Designing a minibinder against an Austropuccinia psidii capsid-like protein

The target is the Ty3 transposon capsid-like protein domain-containing protein from Austropuccinia psidii MF-1.

Target sequence: MKAPECFDGTQPFKVRNFIQSCQLIFHNDPENFSEDRKKVLYATSFLVGRASKWIEPYLSNLKNKDSSYLLNSWPLFESQLLALFRDPNDFRKAEAELDGLRMKEGGYVALYISDFRSLALIIGDWGERALIHHFRKGLVSRILDQLASHLSNIDYLQDLMDVSLELNTRYHERQKEKNHHQEKKPEASKSNSSHHKNSSSSGHKK

Starting binder sequence: SAEREQLTWIVQLFLIELKAQFERAREAGDRAGMREARDEYESDLDSYEGLLSEKTRRRARAFLERAKRV

Backbone model:
């Protein structure tokens, strides 16, 4: 099996080929690469130049908790490598796609979130406020109207996505009830989705 | 550091995807898919705990509590 070409981070179009070469080696030697730590340490041995400057602090201080997270997770290592040394073509395509990304009318916000997240990972360096703006831009009006009436300020993308998921799940539950009512007798049991939602906002600013 | 903030951001995106997978499975009536996404979410939350803020961890555990009732 051919070893990966060393990756120095100066030719971003090569980053995916580097990852693919590593993955092929892992596939062909699963006994040696049963643990993610072995996969990551193998790949780091081929990082040189600019790429080695990124990984060197993690390798020199193995007691650092961040080293443990990164070096023990192939998915995290792969994702950070792609984000730091991204192919400009992938980046510009992802920006164009995200700018035009819209939830389908009557669709599911979970599918929209998956598409949005994939593009946001490739882009990597948009600020949280820009991501919130674009995520909102792609939501359908019924969700936007409900967001405006239920929540005043959402400062974090995760919060916006969580609320959007809840609102959309409720919408489709009601659509299921309407379709069932059209074809069959009225359903006797009607689950009241009341919730004892306590405010969890701390109001801390850092 | 900028690299640590990026690790935190990436992990947050992992967790959001798993939550979306859970909701997609729920919408499809796929109970096995719901359990798989929930279990992986809990595993990832435990594995990456130190990269996440306390607020994020608290919200994640609230989701897990509700997801376990389904």
């Amino acid at each position: 099996m051919k070893a990966p070409e060393c990756f120095d981070g100066t030719q971003p179009f090569k980053v995916r080929n580097f990852i693919q070469s590593c993955q092929l080696i892992f596939h062909n030697d699963p006994e040696n690469f049963s643990e993610d730590r072995k996969k990551v340490l193998y790949a780091t041995s081929f990082l040189v130049g600019r790429a080695s400057k990124w990984i060197e602090p993690y390798l020199s201080n193995l007691k650092n908790k961040d080293s443990s997270y990164l070096l023990n997770s192939w998915p995290l290592f792969e994702s950070q490598l792609l984000a730091l040394f991204r192919d400009p073509n992938d980046f510009r395509k992802a920006e164009a796609e995200l700018d035009g990304l819209r939830m389908k009318e009557g669709g599911y916000v979970a599918l929209y979130i998956s598409d949005f997240r994939s593009l946001a990972l490739i882009i990597g360096d948009w600020g949280e406020r820009a991501l919130i703006h674009h995520f909102r831009k792609g939501l359908v009006s019924r969700i936007l109207d409900q967001l405006a009436s239920h929540l005043s300020n959402i400062d974090y993308l995760q919060d916006l996505m969580d609320v959007s998921l809840e609102l959309n799940t409720r919408y489709h539950e009601r659509q299921k009830e309407k379709n069932h009512h059209q074809e069959k007798k009225p359903e006797a049991s009607k689950s009241n989705s009341s919730h004892h939602k306590n405010s969890s906002s701390s109001g801390h600013k850092k | 550091s900028a690299e640590r903030e990026q690790l935190t951001w990436i992990v947050q995106l992992f967790l959001i995807e798993l939550k979306a997978q859970f909701e997609r499975a729920r919408e499809a009536g796929d109970r096995a898919g719901m359990r798989e996404a929930r279990d992986e979410y809990e595993s990832d939350l435990d594995s990456y705990e130190g990269l996440l803020s306390e607020k994020t961890r608290r919200r994640a555990r609230a989701f897990l509590e509700r997801a376990k009732r389904v």

Nothing here is measured at the bench: every structure and every effect on binding comes from computational prediction.

Can the Q6L variant out-bind the starting design? Result: No, it is predicted to fall far short. Q6, on the binder's first helix, hydrogen bonds to target Q80. Leucine is similar in size but has no polar group to make that bond, and the variant cannot be placed reliably on the target. This suggests that the site favors a polar side chain. The starting design remains the incumbent, the best design so far.

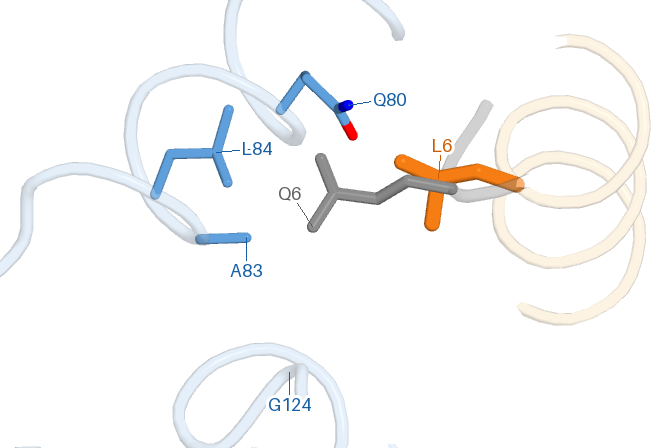
Binder Q6L near target Q80, A83, L84 and G124, with the old side chain in gray, the new one in orange and target residues in blue. The close-ups each come from a single predicted structure, whose polar contacts are dashed; the text counts only contacts that most of the models share.

What does R59Y do to complex formation with the target? Result: Complex formation is predicted to be strongly disfavored. R59, on the binder's third helix, forms salt bridges with target D159 and D162. With tyrosine there, no convincing binding arrangement emerges, plausibly because a neutral ring cannot replace a positive charge against this acidic patch.

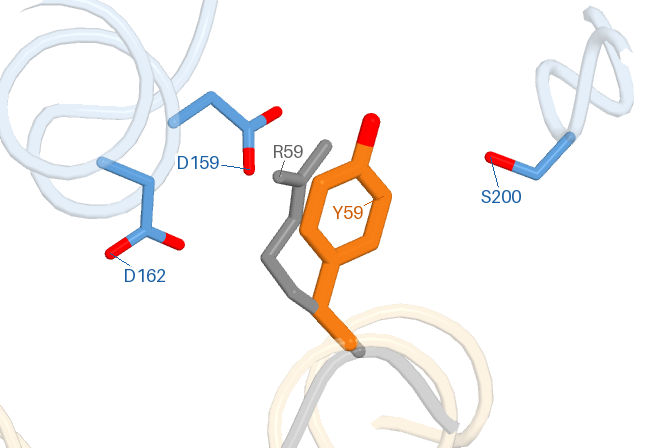
Binder R59Y, laid onto the earlier design's pose, beside target D159 and D162.

What is the expected binding outcome of A20V relative to the incumbent? Result: Likely comparable. A20 in the binder's first helix rests against target A110, and the larger valine reaches no new partner. Elsewhere, hydrogen bonds from binder E23 to target T169 and from binder R24 to target S114 disappear. The substitution is not kept.

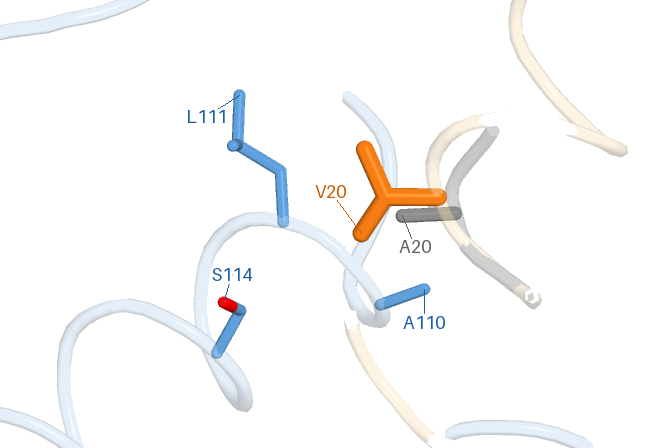
Binder A20V near target A110, L111 and S114, with the old binder laid onto the new pose.

Where does I16V+A20I+R24A stand relative to the incumbent? Result: Far ahead in predicted binding, and it becomes the new incumbent. All three substitutions lie on the binder's first helix. V16 keeps the contacts that isoleucine makes with target I113 and M161, and adds Q158. Binder I20 reaches beyond target A110 to I113 and L165. Binder A24 gives up arginine's packing against target A110 and L111, along with its hydrogen bond to S114.

Earlier in the helix, binder E5, Q6 and W9 gain hydrogen bonds to the target backbone at E128, G124 and W126, respectively, although some other contacts lapse. Isoleucine at position 20 may fill a hydrophobic patch that alanine and valine do not span, but no single substitution can take the credit.

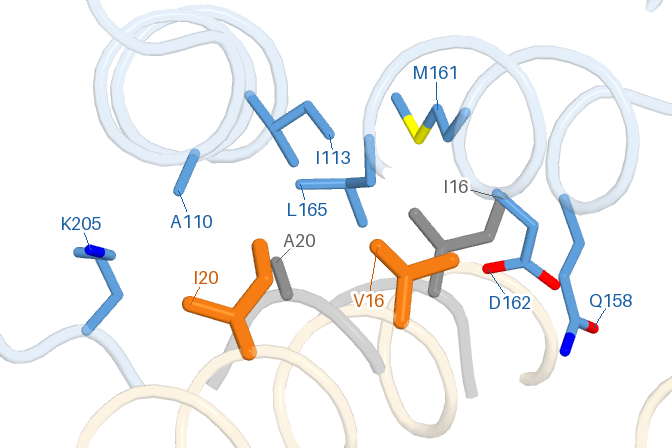
Binder I16V+A20I with target A110, I113, Q158, M161 and L165.

Does E3A+E27N compromise binding? Result: Yes, predicted binding is compromised. Both positions are on the binder's first helix. Position 3 hydrogen bonds to target Q80 through its backbone, so alanine preserves the bond, and position 27 has no lasting target contact before or after. The contacts do not explain the decline, and the incumbent stands.

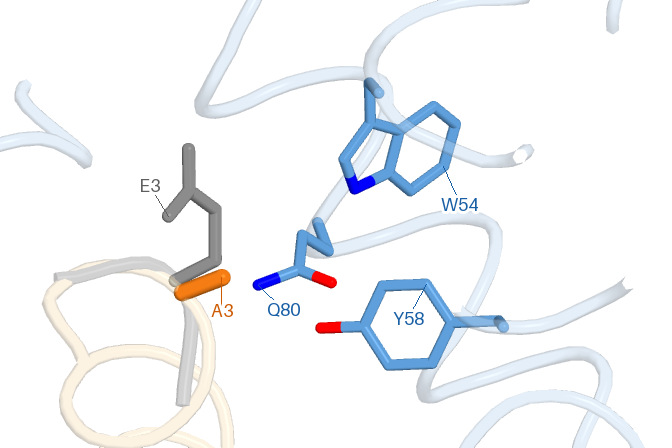
Binder E3A near target W54, Y58 and Q80.

Can I10R+L13R+K19R out-bind the incumbent? Result: No, it is predicted to fall well short. In the incumbent's first helix, I10 lies against target L76, S79 and L121, while binder L13 nestles among target R117, L121, L157 and M161. Binder K19 pairs with target D162. The variant has no dependable docked structure. Forcing charges into the largely hydrophobic sites at positions 10 and 13 is a likely cause, though this variant does not separate the substitutions.

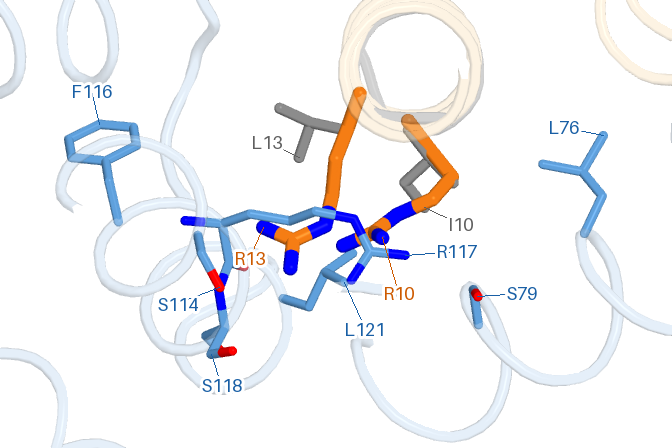
Binder I10R+L13R, laid onto the earlier design's pose, among target L76, S79, R117 and L121.

How does Y41W+Y48F+T56E affect complex formation? Result: It is predicted to be heavily disfavored. On the binder's second helix, Y41 only grazes target Q158, while binder Y48 sits against target Y69, S73 and L76 and hydrogen bonds to S73. On the third helix, binder T56 touches target Q158 and hydrogen bonds to D159.

The variant's position on the target is uncertain. Phenylalanine lacks tyrosine's hydroxyl, glutamate would put a negative charge beside an aspartate, and tryptophan adds bulk. Any of these could contribute.

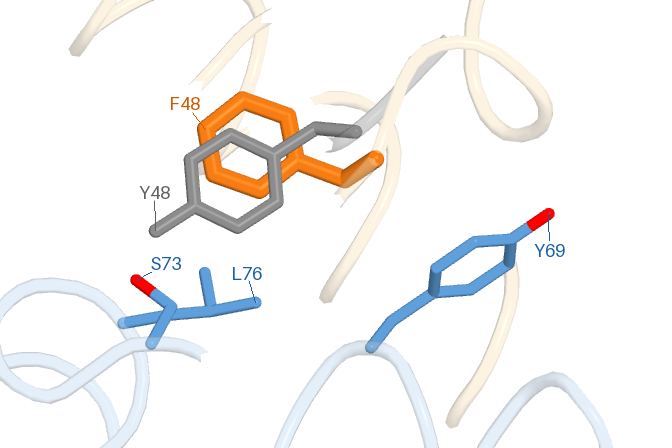
Binder Y48F with target Y69, S73 and L76.

How is W9F expected to bind compared with the incumbent? Result: Likely much impaired. W9, on the binder's first helix, contacts target A120, G124, E128 and L131 and hydrogen bonds to the backbone of target W126. Phenylalanine is smaller and has no ring NH to donate, and the variant finds no trustworthy fit. An aromatic ring alone seems insufficient here.

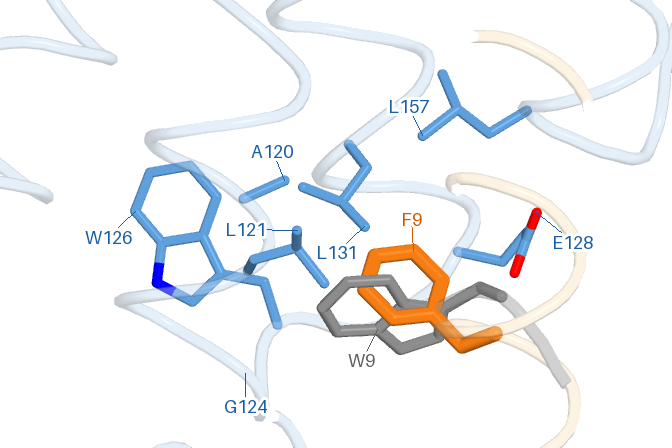
Binder W9F among target A120, G124, W126, E128 and L131.

Where does E5F place against the incumbent? Result: Far behind in predicted binding. E5, early in the binder's first helix, lies against target G127 and hydrogen bonds to the backbone of target E128. With phenylalanine, the complex cannot be modelled with confidence. An exposed stretch of target backbone probably suits a hydrogen-bonding partner better than a nonpolar ring.

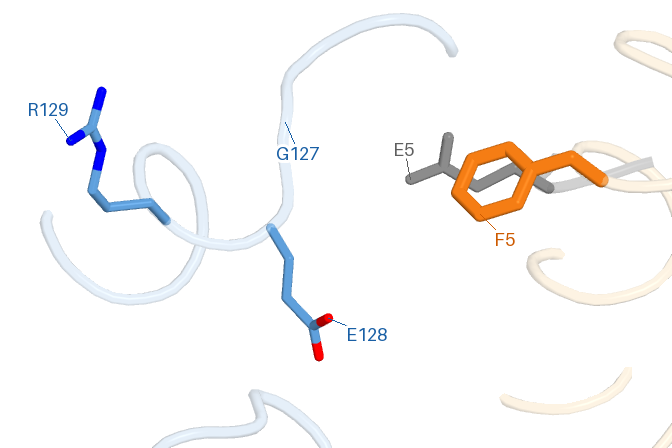
Binder E5F beside target G127, E128 and R129.

Is binding compromised by E3M+R4M+E17L? Result: Yes, severely, according to the prediction. In the incumbent's first helix, the E3 backbone bonds to target Q80, R4 forms a salt bridge with target D66, and E17 lies against target R117. Making them all hydrophobic leaves no credible placement. Lost charge complementarity may be responsible, but the effects cannot be told apart.

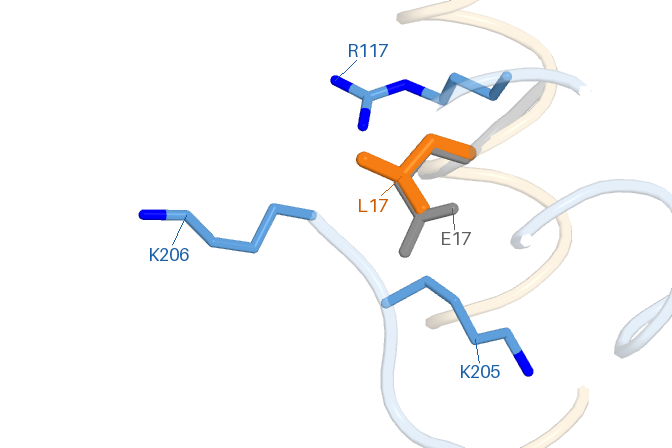
Binder E17L, laid onto the earlier design's pose, near target R117, K205 and K206.

Can E3R+L13F bind better than the incumbent? Result: No, it is predicted to fall short. In the binder's first helix, position 3 trades its backbone bond to target Q80 for contact with target W54. Binder F13 gains target F116 and A120 but loses L121.

Elsewhere, binder W9 loses target E128, binder Y48 loses target Y69, and binder T56 no longer hydrogen bonds to target D159. The larger ring may disturb the surrounding fit, although the arginine could also be at fault.

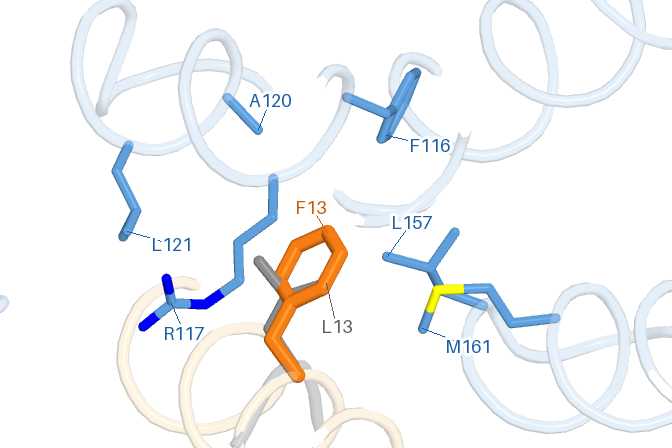
Binder L13F among target F116, R117, A120, L121, L157 and M161.

What happens to complex formation with Q12L+V16K? Result: It is predicted to be strongly disfavored. In the incumbent's first helix, Q12 hydrogen bonds to target E128 and to the backbone of target L157 and Q158, and also rests against Q158. Binder V16 sits among target I113, Q158 and M161. The variant settles into no reliable position on the target. Leucine cannot make glutamine's hydrogen bonds, and lysine would bring a charge into a mostly hydrophobic site, so either or both could account for the drop.

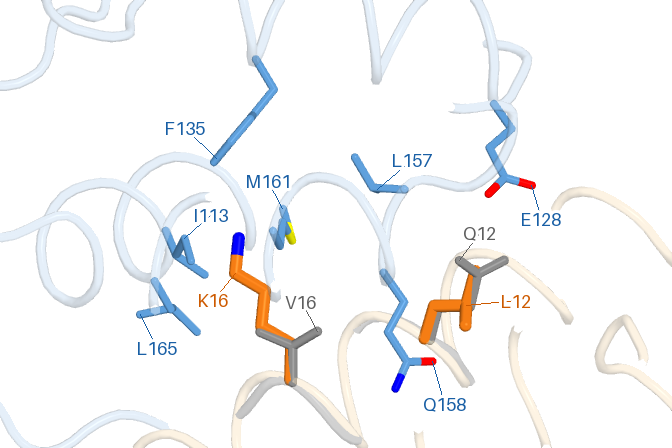
Binder Q12L+V16K, laid onto the earlier design's pose, among target I113, E128, L157, Q158 and M161.

What binding should we expect from S47D+R59K relative to the incumbent? Result: Likely impaired. On the binder's second helix, S47 just brushes target Y69, whereas aspartate contacts target N28. On the third helix, lysine loses arginine's salt bridge to target D159 and only skims D159 and S152. Binder Y48 and G50 also lose their contacts with target Y69. Taken with R59Y, this hints that arginine's reach and shape matter as well as its charge, though S47D may share the blame.

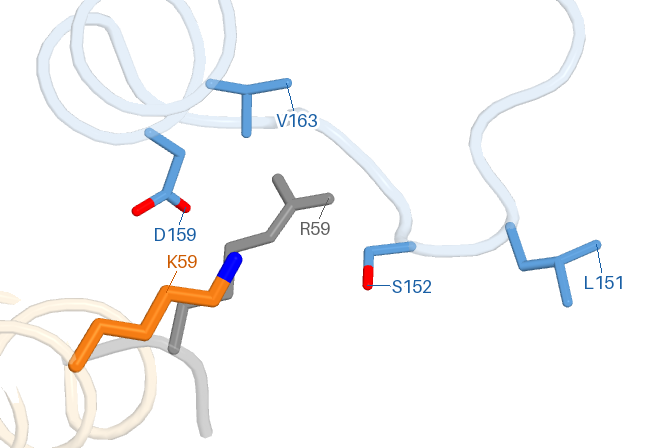
Binder R59K near target S152 and D159.

Where does R4E stand relative to the incumbent in binding the target? Result: It is predicted to be about level with the incumbent. Reversing this first-helix charge removes the salt bridge to target D66 and leaves only a glancing contact with target H27. The binder shifts, so its L7 meets target L24 and H27 and its I10 exchanges target L76 for Q20. Hydrogen bonds from binder E5 to the backbone of target E128 and from binder Q6 to target Q80 are lost. The gains may offset the losses, and the incumbent keeps R4.

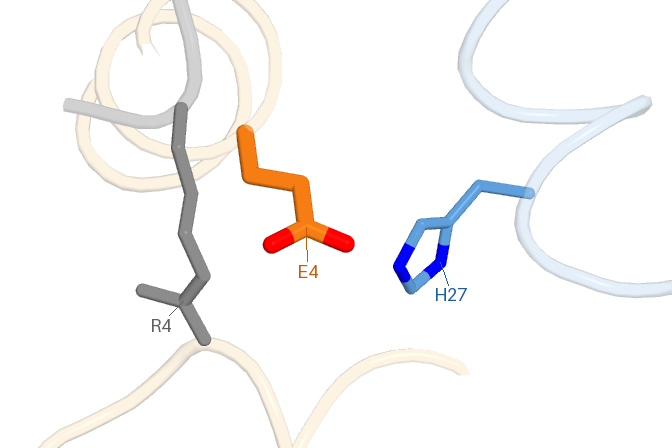
Binder R4E near target H27, with the old binder laid onto the new pose.

Does K19R compromise binding? Result: It doesn't; it is predicted to strengthen it, and the variant becomes the incumbent. K19 in the binder's first helix forms a salt bridge with target D162. Arginine bridges to both D162 and E166 and lies against target L165. Binder R66 also gains a salt bridge to target E166, while binder R4 loses target D66 and binder Y48 loses target Y69.

Arginine's broad charged group appears well suited to spanning neighboring acids. This result also points to positions 10 and 13 as the trouble in I10R+L13R+K19R.

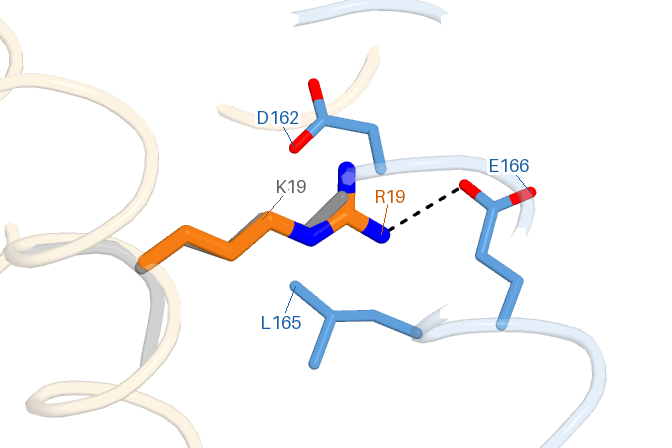
Binder K19R with target D162, L165 and E166.

Can E3L+S53A out-bind this incumbent? Result: Yes, it is predicted to, and both substitutions are carried forward. In the design it replaces, first-helix E3 has no persistent target contact. Leucine tucks against target Y58, D66, L70 and Q80. Nearby, binder S1 gains a hydrogen bond to target D66, and binder R4 recovers its salt bridge to the same residue.

Position 53, in a binder loop, touches target Y156 as either serine or alanine. The new packing makes leucine the more obvious explanation, but it is not tested alone.

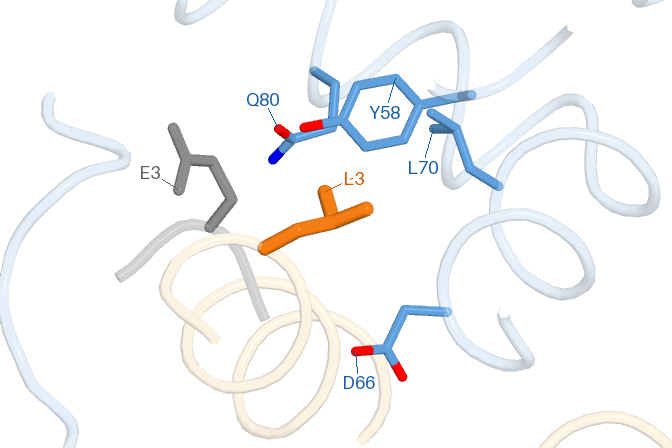
Binder E3L among target Y58, D66, L70 and Q80.

What effect does L7V+Q12M+L13F have on complex formation? Result: Complex formation is predicted to be strongly disfavored. On the binder's first helix, shortening L7 to valine removes its packing against target L76 and Q80. Binder M12 still touches target E128, L157 and Q158, but lacks glutamine's hydrogen bonds to E128 and to the backbone of L157 and Q158. Binder F13 again exchanges target L121 for F116 and A120.

The binder moves, and its S1 and R4 lose contacts with target D66 while its L3 loses target Y58. Lost packing, lost hydrogen bonds and extra bulk may all play a part.

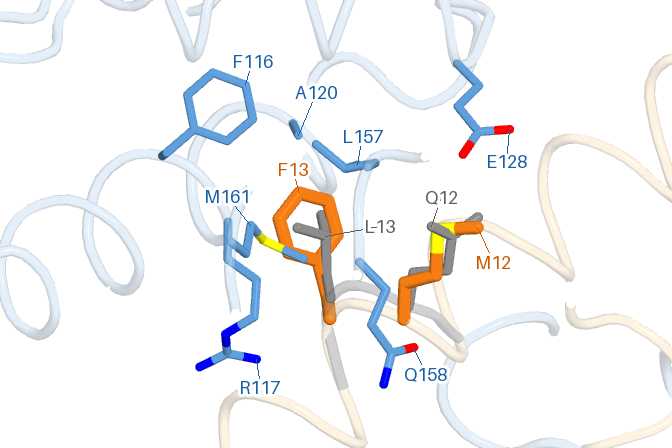
Binder Q12M+L13F with target F116, R117, A120, E128, L157 and Q158.

The best design overall carries E3L+I16V+K19R+A20I+R24A+S53A. It is predicted to bind far better than the starting design, and its interface is modelled with confidence.

Final binder sequence: SALREQLTWIVQLFLVELRIQFEAAREAGDRAGMREARDEYESDLDSYEGLLAEKTRRRARAFLERAKRV

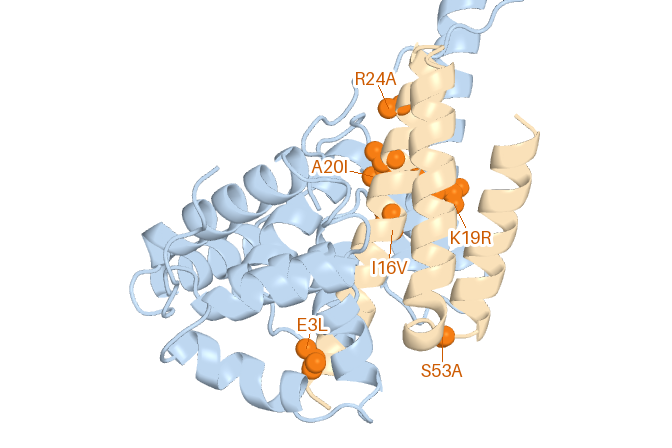
The whole final complex, with the target in pale blue, the binder in pale orange and side chains that differ from the start as orange spheres.

The predictions favor a binder whose first helix presents a well-fitted hydrophobic face. Binder L3 meets target Y58 and L70; binder L7, I10, V11 and F14 gather around target L76; binder L13 reaches target L121, L157 and M161; and binder V16 and I20 cover the area around target I113. They also favor specific hydrogen-bonding side chains: tryptophan at binder position 9, glutamate at 5 and glutamine at 6. Binder Q12, Y48 and T56 appear to serve similarly, though they are changed only in combination. Against the target's acidic D159, D162 and E166, the preference is for arginine at binder positions 19 and 59, supported by binder R66.

The predictions argue against leucine at binder position 6, phenylalanine at 5 or 9, and tyrosine at 59. Less directly, they warn against charges at 10, 13 or 16, extra bulk at 13, a shorter side chain at 7 and an acid at 56. Overall, they favor hydrophobic side chains where this target offers hydrophobic surface, with polar partners kept for its exposed backbone and acidic patch.